# Side-chain substitutions in a nanobody against 4-oxalocrotonate tautomerase

The target, a gammaproteobacterial 4-oxalocrotonate tautomerase: MPIMNIHLIAGAYPDAQIKELLHRCATHYGKVLNSPMERIRVFVDEYRPAMVFVDGKTGAEGAAAAPFFEYIVLEGRPRQEKDDLMTGFTDILEDVLKVTRARIRGACWTVPPEHWGIGGVMASVKRAKEVAARRKAAEQQE

The starting nanobody: QVQLVESGGGLVQVGGSLRLSCVVSGSVFSMGLMGWYRQAPGKRREMVADISNDGRIWYAGSVKGRFTISRDNAKKTSYLQMNNVKPEDTGVYYCRLFSPEFYWGQGTQVTVSS

A model of the two together, with the target as the first chain:
Amino acid sequence: MPIMNIHLIAGAYPDAQIKELLHRCATHYGKVLNSPMERIRVFVDEYRPAMVFVDGKTGAEGAAAAPFFEYIVLEGRPRQEKDDLMTGFTDILEDVLKVTRARIRGACWTVPPEHWGIGGVMASVKRAKEVAARRKAAEQQE
Amino acid sequence: QVQLVESGGGLVQVGGSLRLSCVVSGSVFSMGLMGWYRQAPGKRREMVADISNDGRIWYAGSVKGRFTISRDNAKKTSYLQMNNVKPEDTGVYYCRLFSPEFYWGQGTQVTVSS
Repeated sequence: MPIMNIHLIAGAYPDAQIKELLHRCATHYGKVLNSPMERIRVFVDEYRPAMVFVDGKTGAEGAAAAPFFEYIVLEGRPRQEKDDLMTGFTDILEDVLKVTRARIRGACWTVPPEHWGIGGVMASVKRAKEVAARRKAAEQQE
Repeated sequence: QVQLVESGGGLVQVGGSLRLSCVVSGSVFSMGLMGWYRQAPGKRREMVADISNDGRIWYAGSVKGRFTISRDNAKKTSYLQMNNVKPEDTGVYYCRLFSPEFYWGQGTQVTVSS
């Protein structure tokens, strides 16, 4: 299940920018993973400047913006998809938020289907055929 | 190029009122998060109030109920209405803007006398 969290300074970006960010990240996520939109969730987590530490100081002490994002992919996804997500999310944050690219950080978290719950049922069970097919495809690409 | 200019500081009696203003000049990407911070002698700068572009407001516990932050985006201005001031409110008050860099004003002195 594609889930992304974006960590931003609270109140610095108009709602229209936040809406654009969410839509573009969700669209990119779905396109790269070939995932239906209904599986995609993108959250913005907001922090007061006093709750953020960047470049040796807090935001309240004058640190510049340094957005951080995290995204989850299920184990078995090709490396190229994880890389395309990283590049595209970074491009979107830079373009929408006007933050210097070098200050943007992201992390890809790979989760085994045995550890991913859908309505309280693990994806290794609920989506067993999809998981098996993806694992088989990954083995053939190695 | 971006400047923040505070005004309205001065001497005020305990229990009195004072209104601070901060005008932003120059080109900014957006009128983002605006705030007021203060520094008393021998202490570090502390948050007094923040107001987001969409009007969300946060106050320090020590001023909640006594101070009111507001903004006028058309005038590129933020305001701090200080009511029922106490001796603890004495200090230099700094305006701040985040967009997406932080900009500081030069500060305005507020002195609360008994």

The site consists mostly of loops, around target residues 9–17, 46–49, 56–65 and 97–100. At the start, binder Phe98 in CDR3 rests against target Ile9, Ala12 and Ala65, while CDR1, CDR2 and the framework add contacts. Both chains are numbered sequentially, without an antibody scheme.

All structures and effects on binding are computed predictions, not measurements. Each variant is made from, and compared with, the best design so far, called the template.

## G32S/D54P/P100A

Does G32S/D54P/P100A cost any binding? Yes, predicted binding falls. The template's Pro100 lies against target Val99, and its Asp54 sits near the like-charged target Asp15. Any relief of that repulsion seems outweighed, but the variant has no reliable pose to show how.

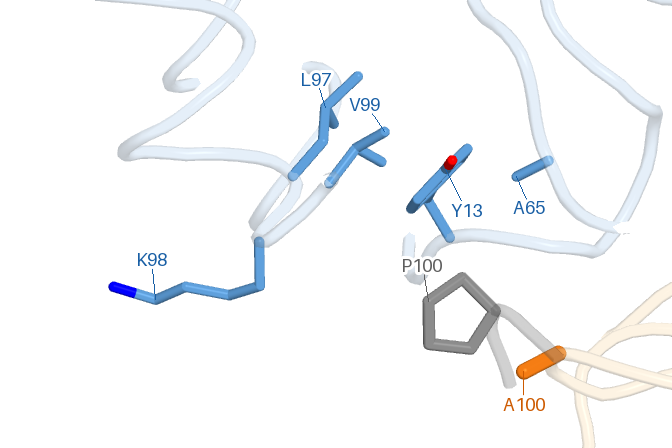
P100A near target Lys98 and Val99, with the old side chain gray, the new one orange and target residues blue. These views use one predicted model apiece and draw its polar contacts as dashes; the text counts only contacts that most of the models share.

## F29R/G32N/E101K/F102Y

Does F29R/G32N/E101K/F102Y raise, lower or preserve binding? It lowers predicted binding. Binder Phe29 originally meets target Gln17 and Lys98, and binder Phe102 covers target Pro49, Gly59, Gly62 and Ala63. An arginine beside that lysine could be repelled, though the new arrangement is uncertain.

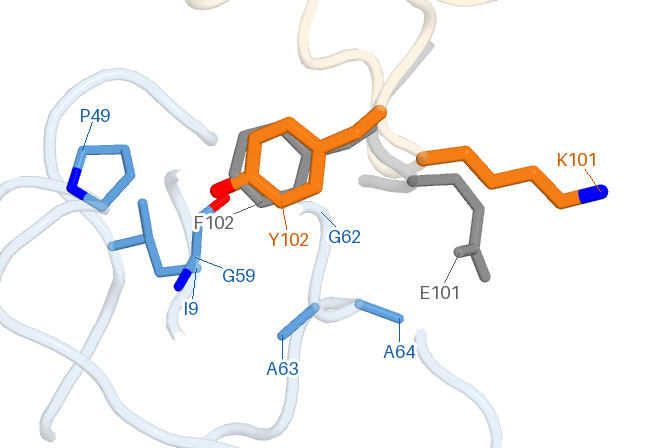
F102Y and E101K near target Pro49, Gly62 and Ala64.

## F29L/L33G/R56Y

Which way does binding move with F29L/L33G/R56Y? Downward, in the prediction. Glycine removes the binder side chain touching target Pro49, and tyrosine cannot replace binder Arg56's salt bridge to target Glu46. Without a dependable pose, the cause stays open.

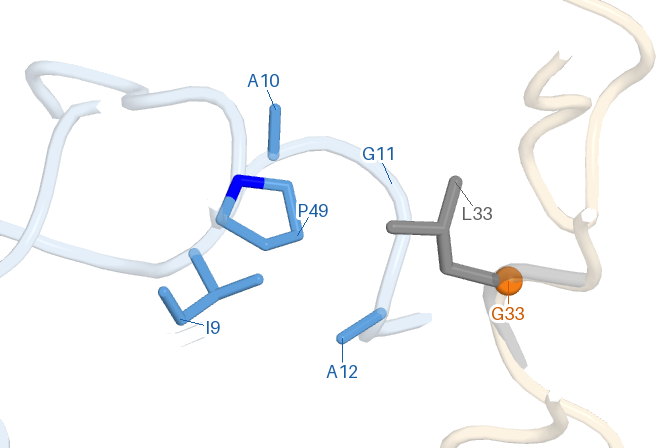
L33G, overlaid on the template's pose, near target Ala12 and Pro49.

## S52L/N53I/R96V/P100I

Does S52L/N53I/R96V/P100I damage the interface? Yes, binding is expected to suffer. Binder Ser52 and Asn53 both meet target Gly11, the latter through a backbone hydrogen bond. Branched, nonpolar replacements may fit this loop poorly, but their placement is unresolved.

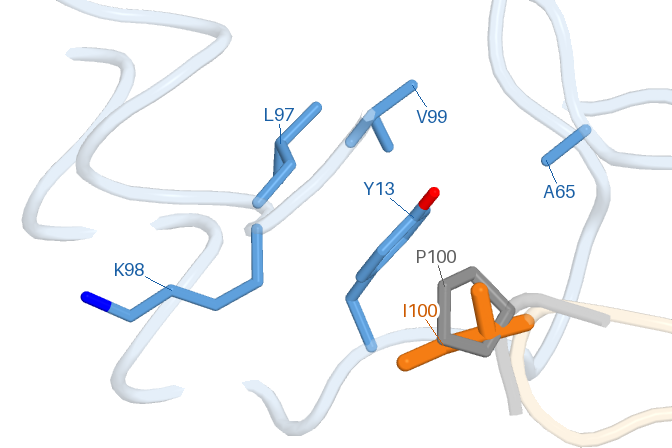
P100I near target Tyr13 and Val99.

## S30G/L33F/R56Y/F102S

Is there a price for S30G/L33F/R56Y/F102S? Yes, modelled binding weakens. The binder gives up its salt bridge to target Glu46, and both its residues that lean on target Pro49 change size. No clear pose emerges.

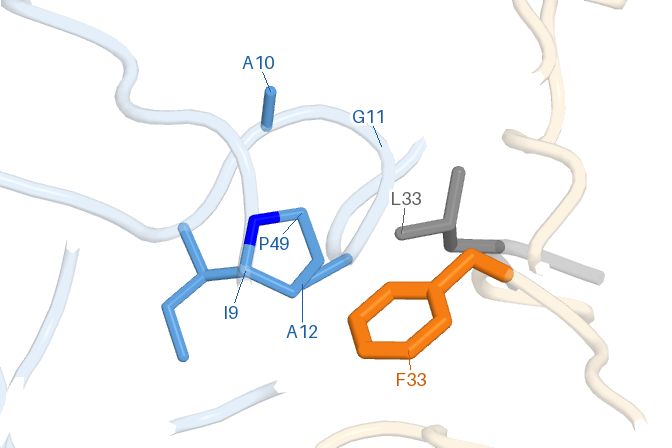
L33F near target Ala12 and Pro49.

## N53W/S99Q/P100G/F102Q

Consider N53W/S99Q/P100G/F102Q: does binding rise, fall or hold? Predicted binding rises greatly, and this variant becomes the template.

Binder Trp53 keeps the backbone hydrogen bond to target Gly11, spreads over target Gly11, Tyr13, Pro14 and Asp15, and bonds to the Tyr13 backbone. Binder Gln102 trades aromatic packing for a hydrogen bond to the target's Gly62 backbone and contact with Ala64. Both side chains can donate hydrogen bonds, which plausibly suits exposed loop backbone. Binder Gln99 and Gly100 only graze the target.

In the framework, Tyr37 and Met47 gain hydrogen bonds to the backbone of target Gly59 and Ala60, respectively. Binder Leu33 leaves target Pro49, and binder Asp54 no longer sits close to target Asp15. No single substitution can be credited.

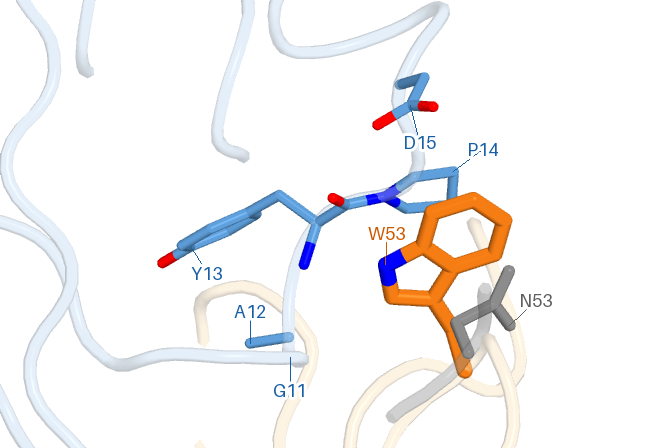
N53W near target Gly11, Tyr13, Pro14 and Asp15.

## L33V/F98W/G100F

Where does L33V/F98W/G100F take binding? Sharply downward, by prediction. The template's Leu33 touches target Ala12, and its Phe98 meets target Ile9 and Ala65. Resizing both may spoil this nonpolar fit, though the variant cannot be placed reliably.

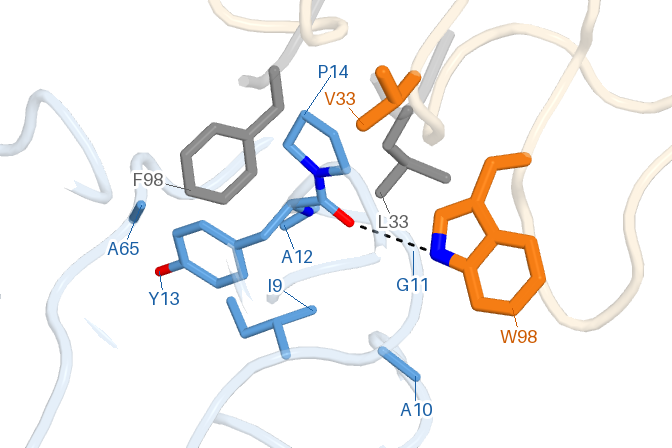
L33V and F98W near target Ile9, Ala12 and Ala65.

## G100D

Does G100D harm the interface? No, predicted binding roughly holds, and the template keeps Gly100. Where glycine made only light contact, binder Asp100 forms a salt bridge with target Arg103 and hydrogen bonds with target Ala65 and Thr100. However, the hydrogen bonds from binder Tyr37 and Met47 disappear, and binder Asp54 again approaches target Asp15. Losses elsewhere appear to cancel the local gains.

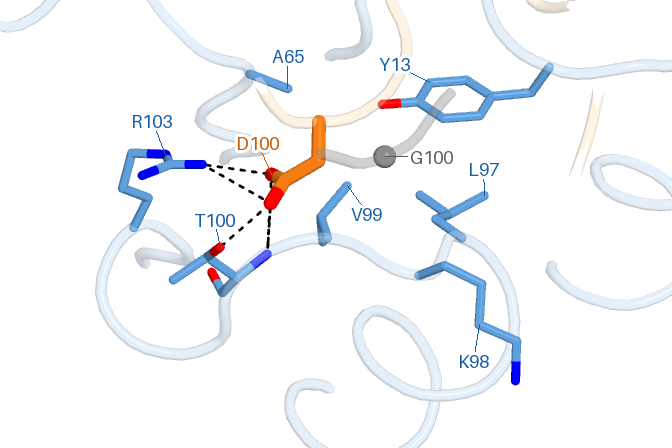
G100D near target Ala65, Thr100 and Arg103.

## G32N/R56P/W58N/Q102R

Does G32N/R56P/W58N/Q102R cost anything? Yes, much predicted binding is lost. The binder sheds Trp58, which lies against target Ala10, Arg48 and Pro49, along with the side chains bonded to target Glu46 and Gly62. With no trustworthy pose, any of these could matter.

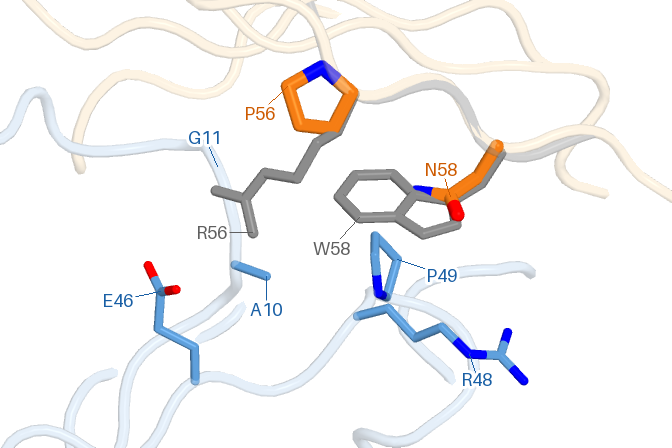
W58N and R56P, overlaid on the template's pose, near target Glu46 and Arg48.

## E101N

Does E101N strengthen, weaken or preserve binding? It strengthens modelled binding and joins the template. Binder Asn101 hydrogen-bonds to the backbone and side chain of target Thr100, just as glutamate does. The shorter, neutral residue is favored, but the contacts do not explain why.

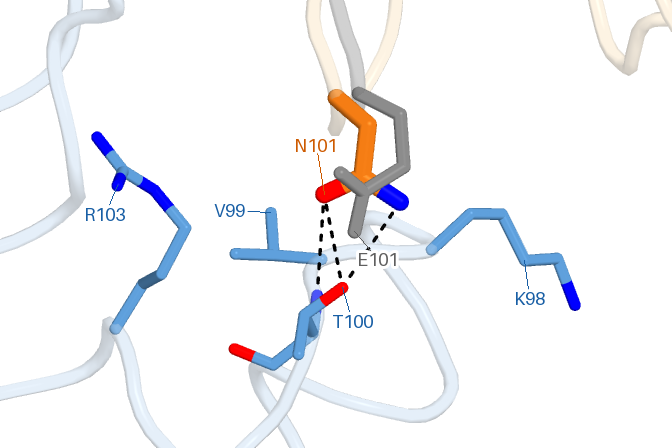
E101N near target Thr100 and Arg103.

## G32R/L33D/N101G

Which direction does binding move with G32R/L33D/N101G? The prediction drops steeply. Binder Leu33's nonpolar contact with target Ala12 gives way to a charged group, and glycine removes the side chain facing target Thr100. Either could hurt, but the resulting geometry is uncertain.

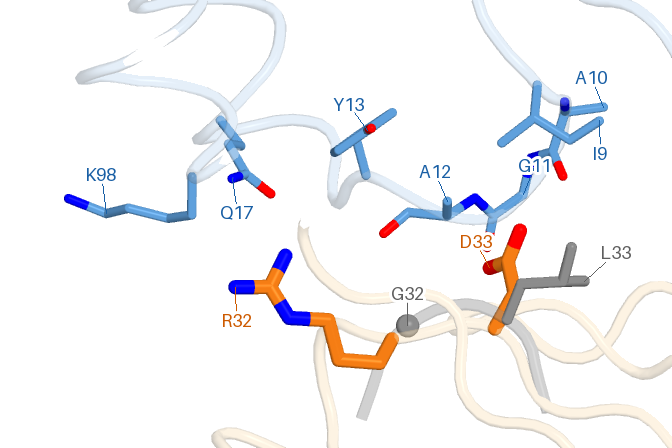
L33D and G32R, overlaid on the template's pose, near target Gly11 and Ala12.

## S30P/R56K/F98S

Is the interface damaged by S30P/R56K/F98S? Yes, binding is expected to suffer badly. Serine probably cannot fill the space binder Phe98 occupies among target Ile9, Ala12, Ala64 and Ala65. Contacts with target Pro14 and Glu46 are also at stake, and no firm pose separates these effects.

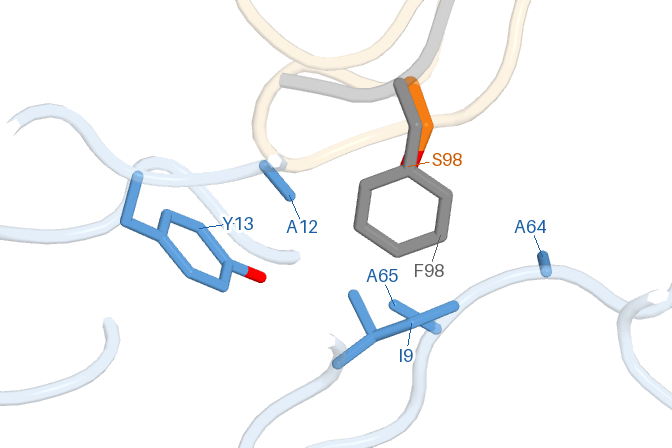
F98S near target Ile9, Ala12 and Ala65.

## F29W/L33Y/D50S/R56Y

Is any binding sacrificed with F29W/L33Y/D50S/R56Y? Yes, the computed loss is large. Bigger rings at binder positions 29 and 33 may crowd target Lys98 and Ala12, although this inference rests on the template because the variant's pose is unclear.

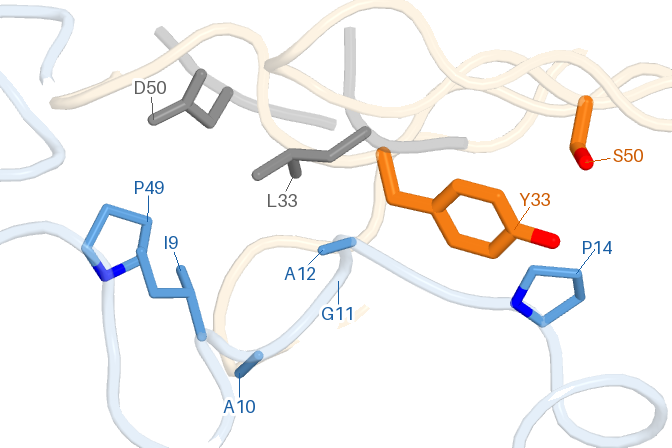
L33Y and D50S near target Ala12 and Pro49.

## L33V

Consider L33V alone: is binding raised, lowered or preserved? Predicted binding is greatly lowered, with no reliable pose. Valine is shorter than binder Leu33 and branches closer to the backbone, so it may fail to reach target Ala12.

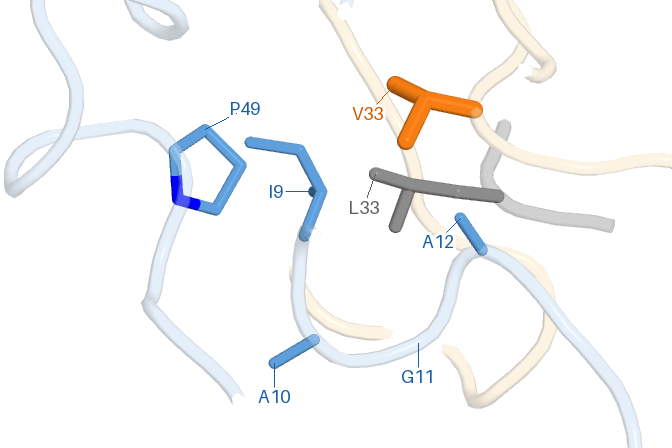
L33V near target Gly11 and Ala12.

## F29Y/R56K/Q99M

Which way does F29Y/R56K/Q99M shift binding? Upward, in the prediction, and all three substitutions enter the template. Binder Tyr29 stays against target Lys98 and adds a hydrogen bond to the backbone of target Leu97, presumably through its hydroxyl.

Meanwhile, binder Lys56 loses the salt bridge to target Glu46, binder Met99 gives up hydrogen bonds to target Ala12 and Gln17, and binder Ser30 eases off target Pro14. Those contacts seem dispensable here, but which substitution drives the gain is unknown.

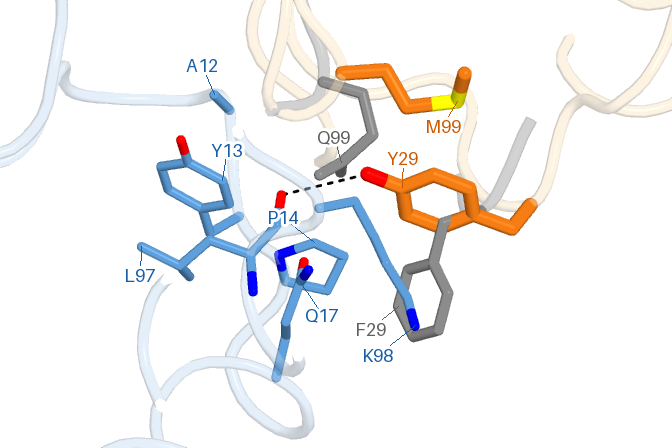
Q99M and F29Y near target Gln17, Leu97 and Lys98.

## S30G/G32R/G100K/N101T

Does S30G/G32R/G100K/N101T hurt the interface? Yes, modelled binding suffers severely. Two binder glycines that skim the target become long, positive residues, and the asparagine bonded to target Thr100 is replaced. Crowding or repulsion near target Lys98 is plausible, though no dependable pose confirms it.

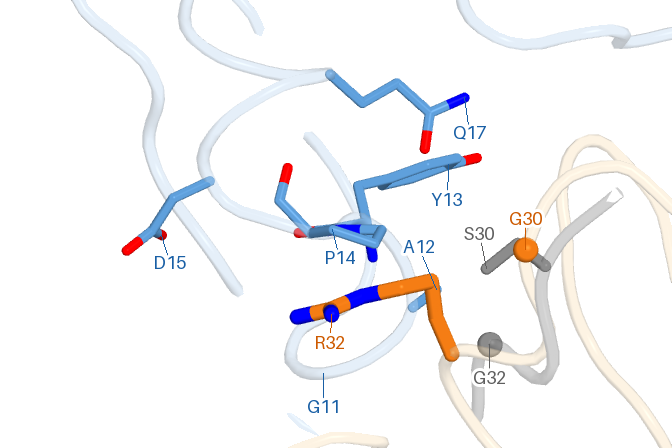
G32R and S30G, overlaid on the template's pose, near target Ala12 and Pro14.

## L33F

Does L33F alone carry a cost? Yes, a large one in predicted binding. Binder Leu33 fits against target Gly11 and Ala12, and the variant has no clear placement. Since smaller valine also fares badly, shape seems to matter beyond hydrophobicity.

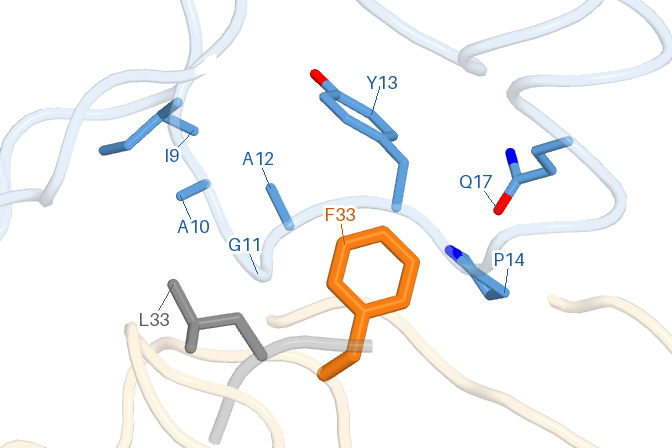
L33F near target Gly11 and Ala12.

## F98K

Does F98K raise, lower or preserve binding? It greatly lowers expected binding and leaves the pose unresolved. Binder Phe98 sits among target Ile9, Ala12 and Ala65, nonpolar side chains that probably offer nothing to offset burying lysine's charge.

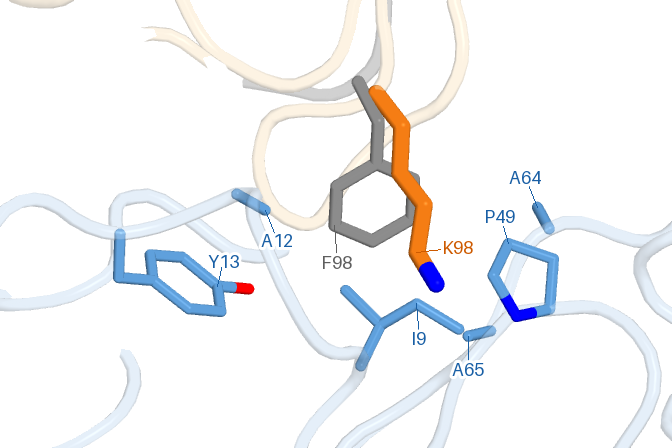
F98K, overlaid on the template's pose, near target Ile9, Ala12 and Ala65.

## What the target wants

The best design carries F29Y/N53W/R56K/Q99M/P100G/E101N/F102Q, with position 99 reached from the starting serine by way of glutamine. It has a confidently modelled interface and is predicted to bind far better than the start.

Its sequence: QVQLVESGGGLVQVGGSLRLSCVVSGSVYSMGLMGWYRQAPGKRREMVADISWDGKIWYAGSVKGRFTISRDNAKKTSYLQMNNVKPEDTGVYYCRLFMGNQYWGQGTQVTVSS

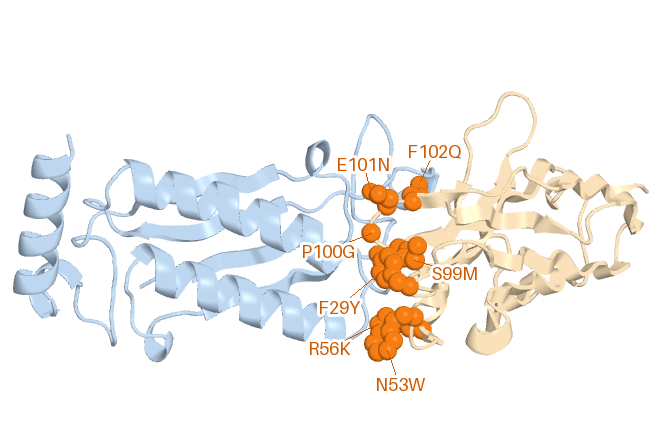
The final complex, with the target pale blue, the binder pale orange and side chains that differ from the start as orange spheres.

The predictions favor a closely fitted nonpolar center, with binder Leu33 and Phe98 against target Ile9, Gly11, Ala12 and Ala65. Single substitutions support both choices.

Around it, they favor aromatic and neutral polar side chains that hydrogen-bond to target backbone: binder Tyr29, Trp53, Asn101 and Gln102. Of these, only Asn101 is tested alone. Binder Trp58 covers target Ala10 and Arg48, while framework Tyr37, Arg44, Met47 and Trp104 hold target residues 59–62, including a salt bridge from Arg44 to target Glu61.

The predictions argue against resizing binder Leu33 or putting lysine in place of Phe98. Keeping binder Gly32 also looks prudent, although it is only ever replaced alongside other residues. An added salt bridge, as with binder Asp100, need not improve predicted binding when contacts elsewhere are lost.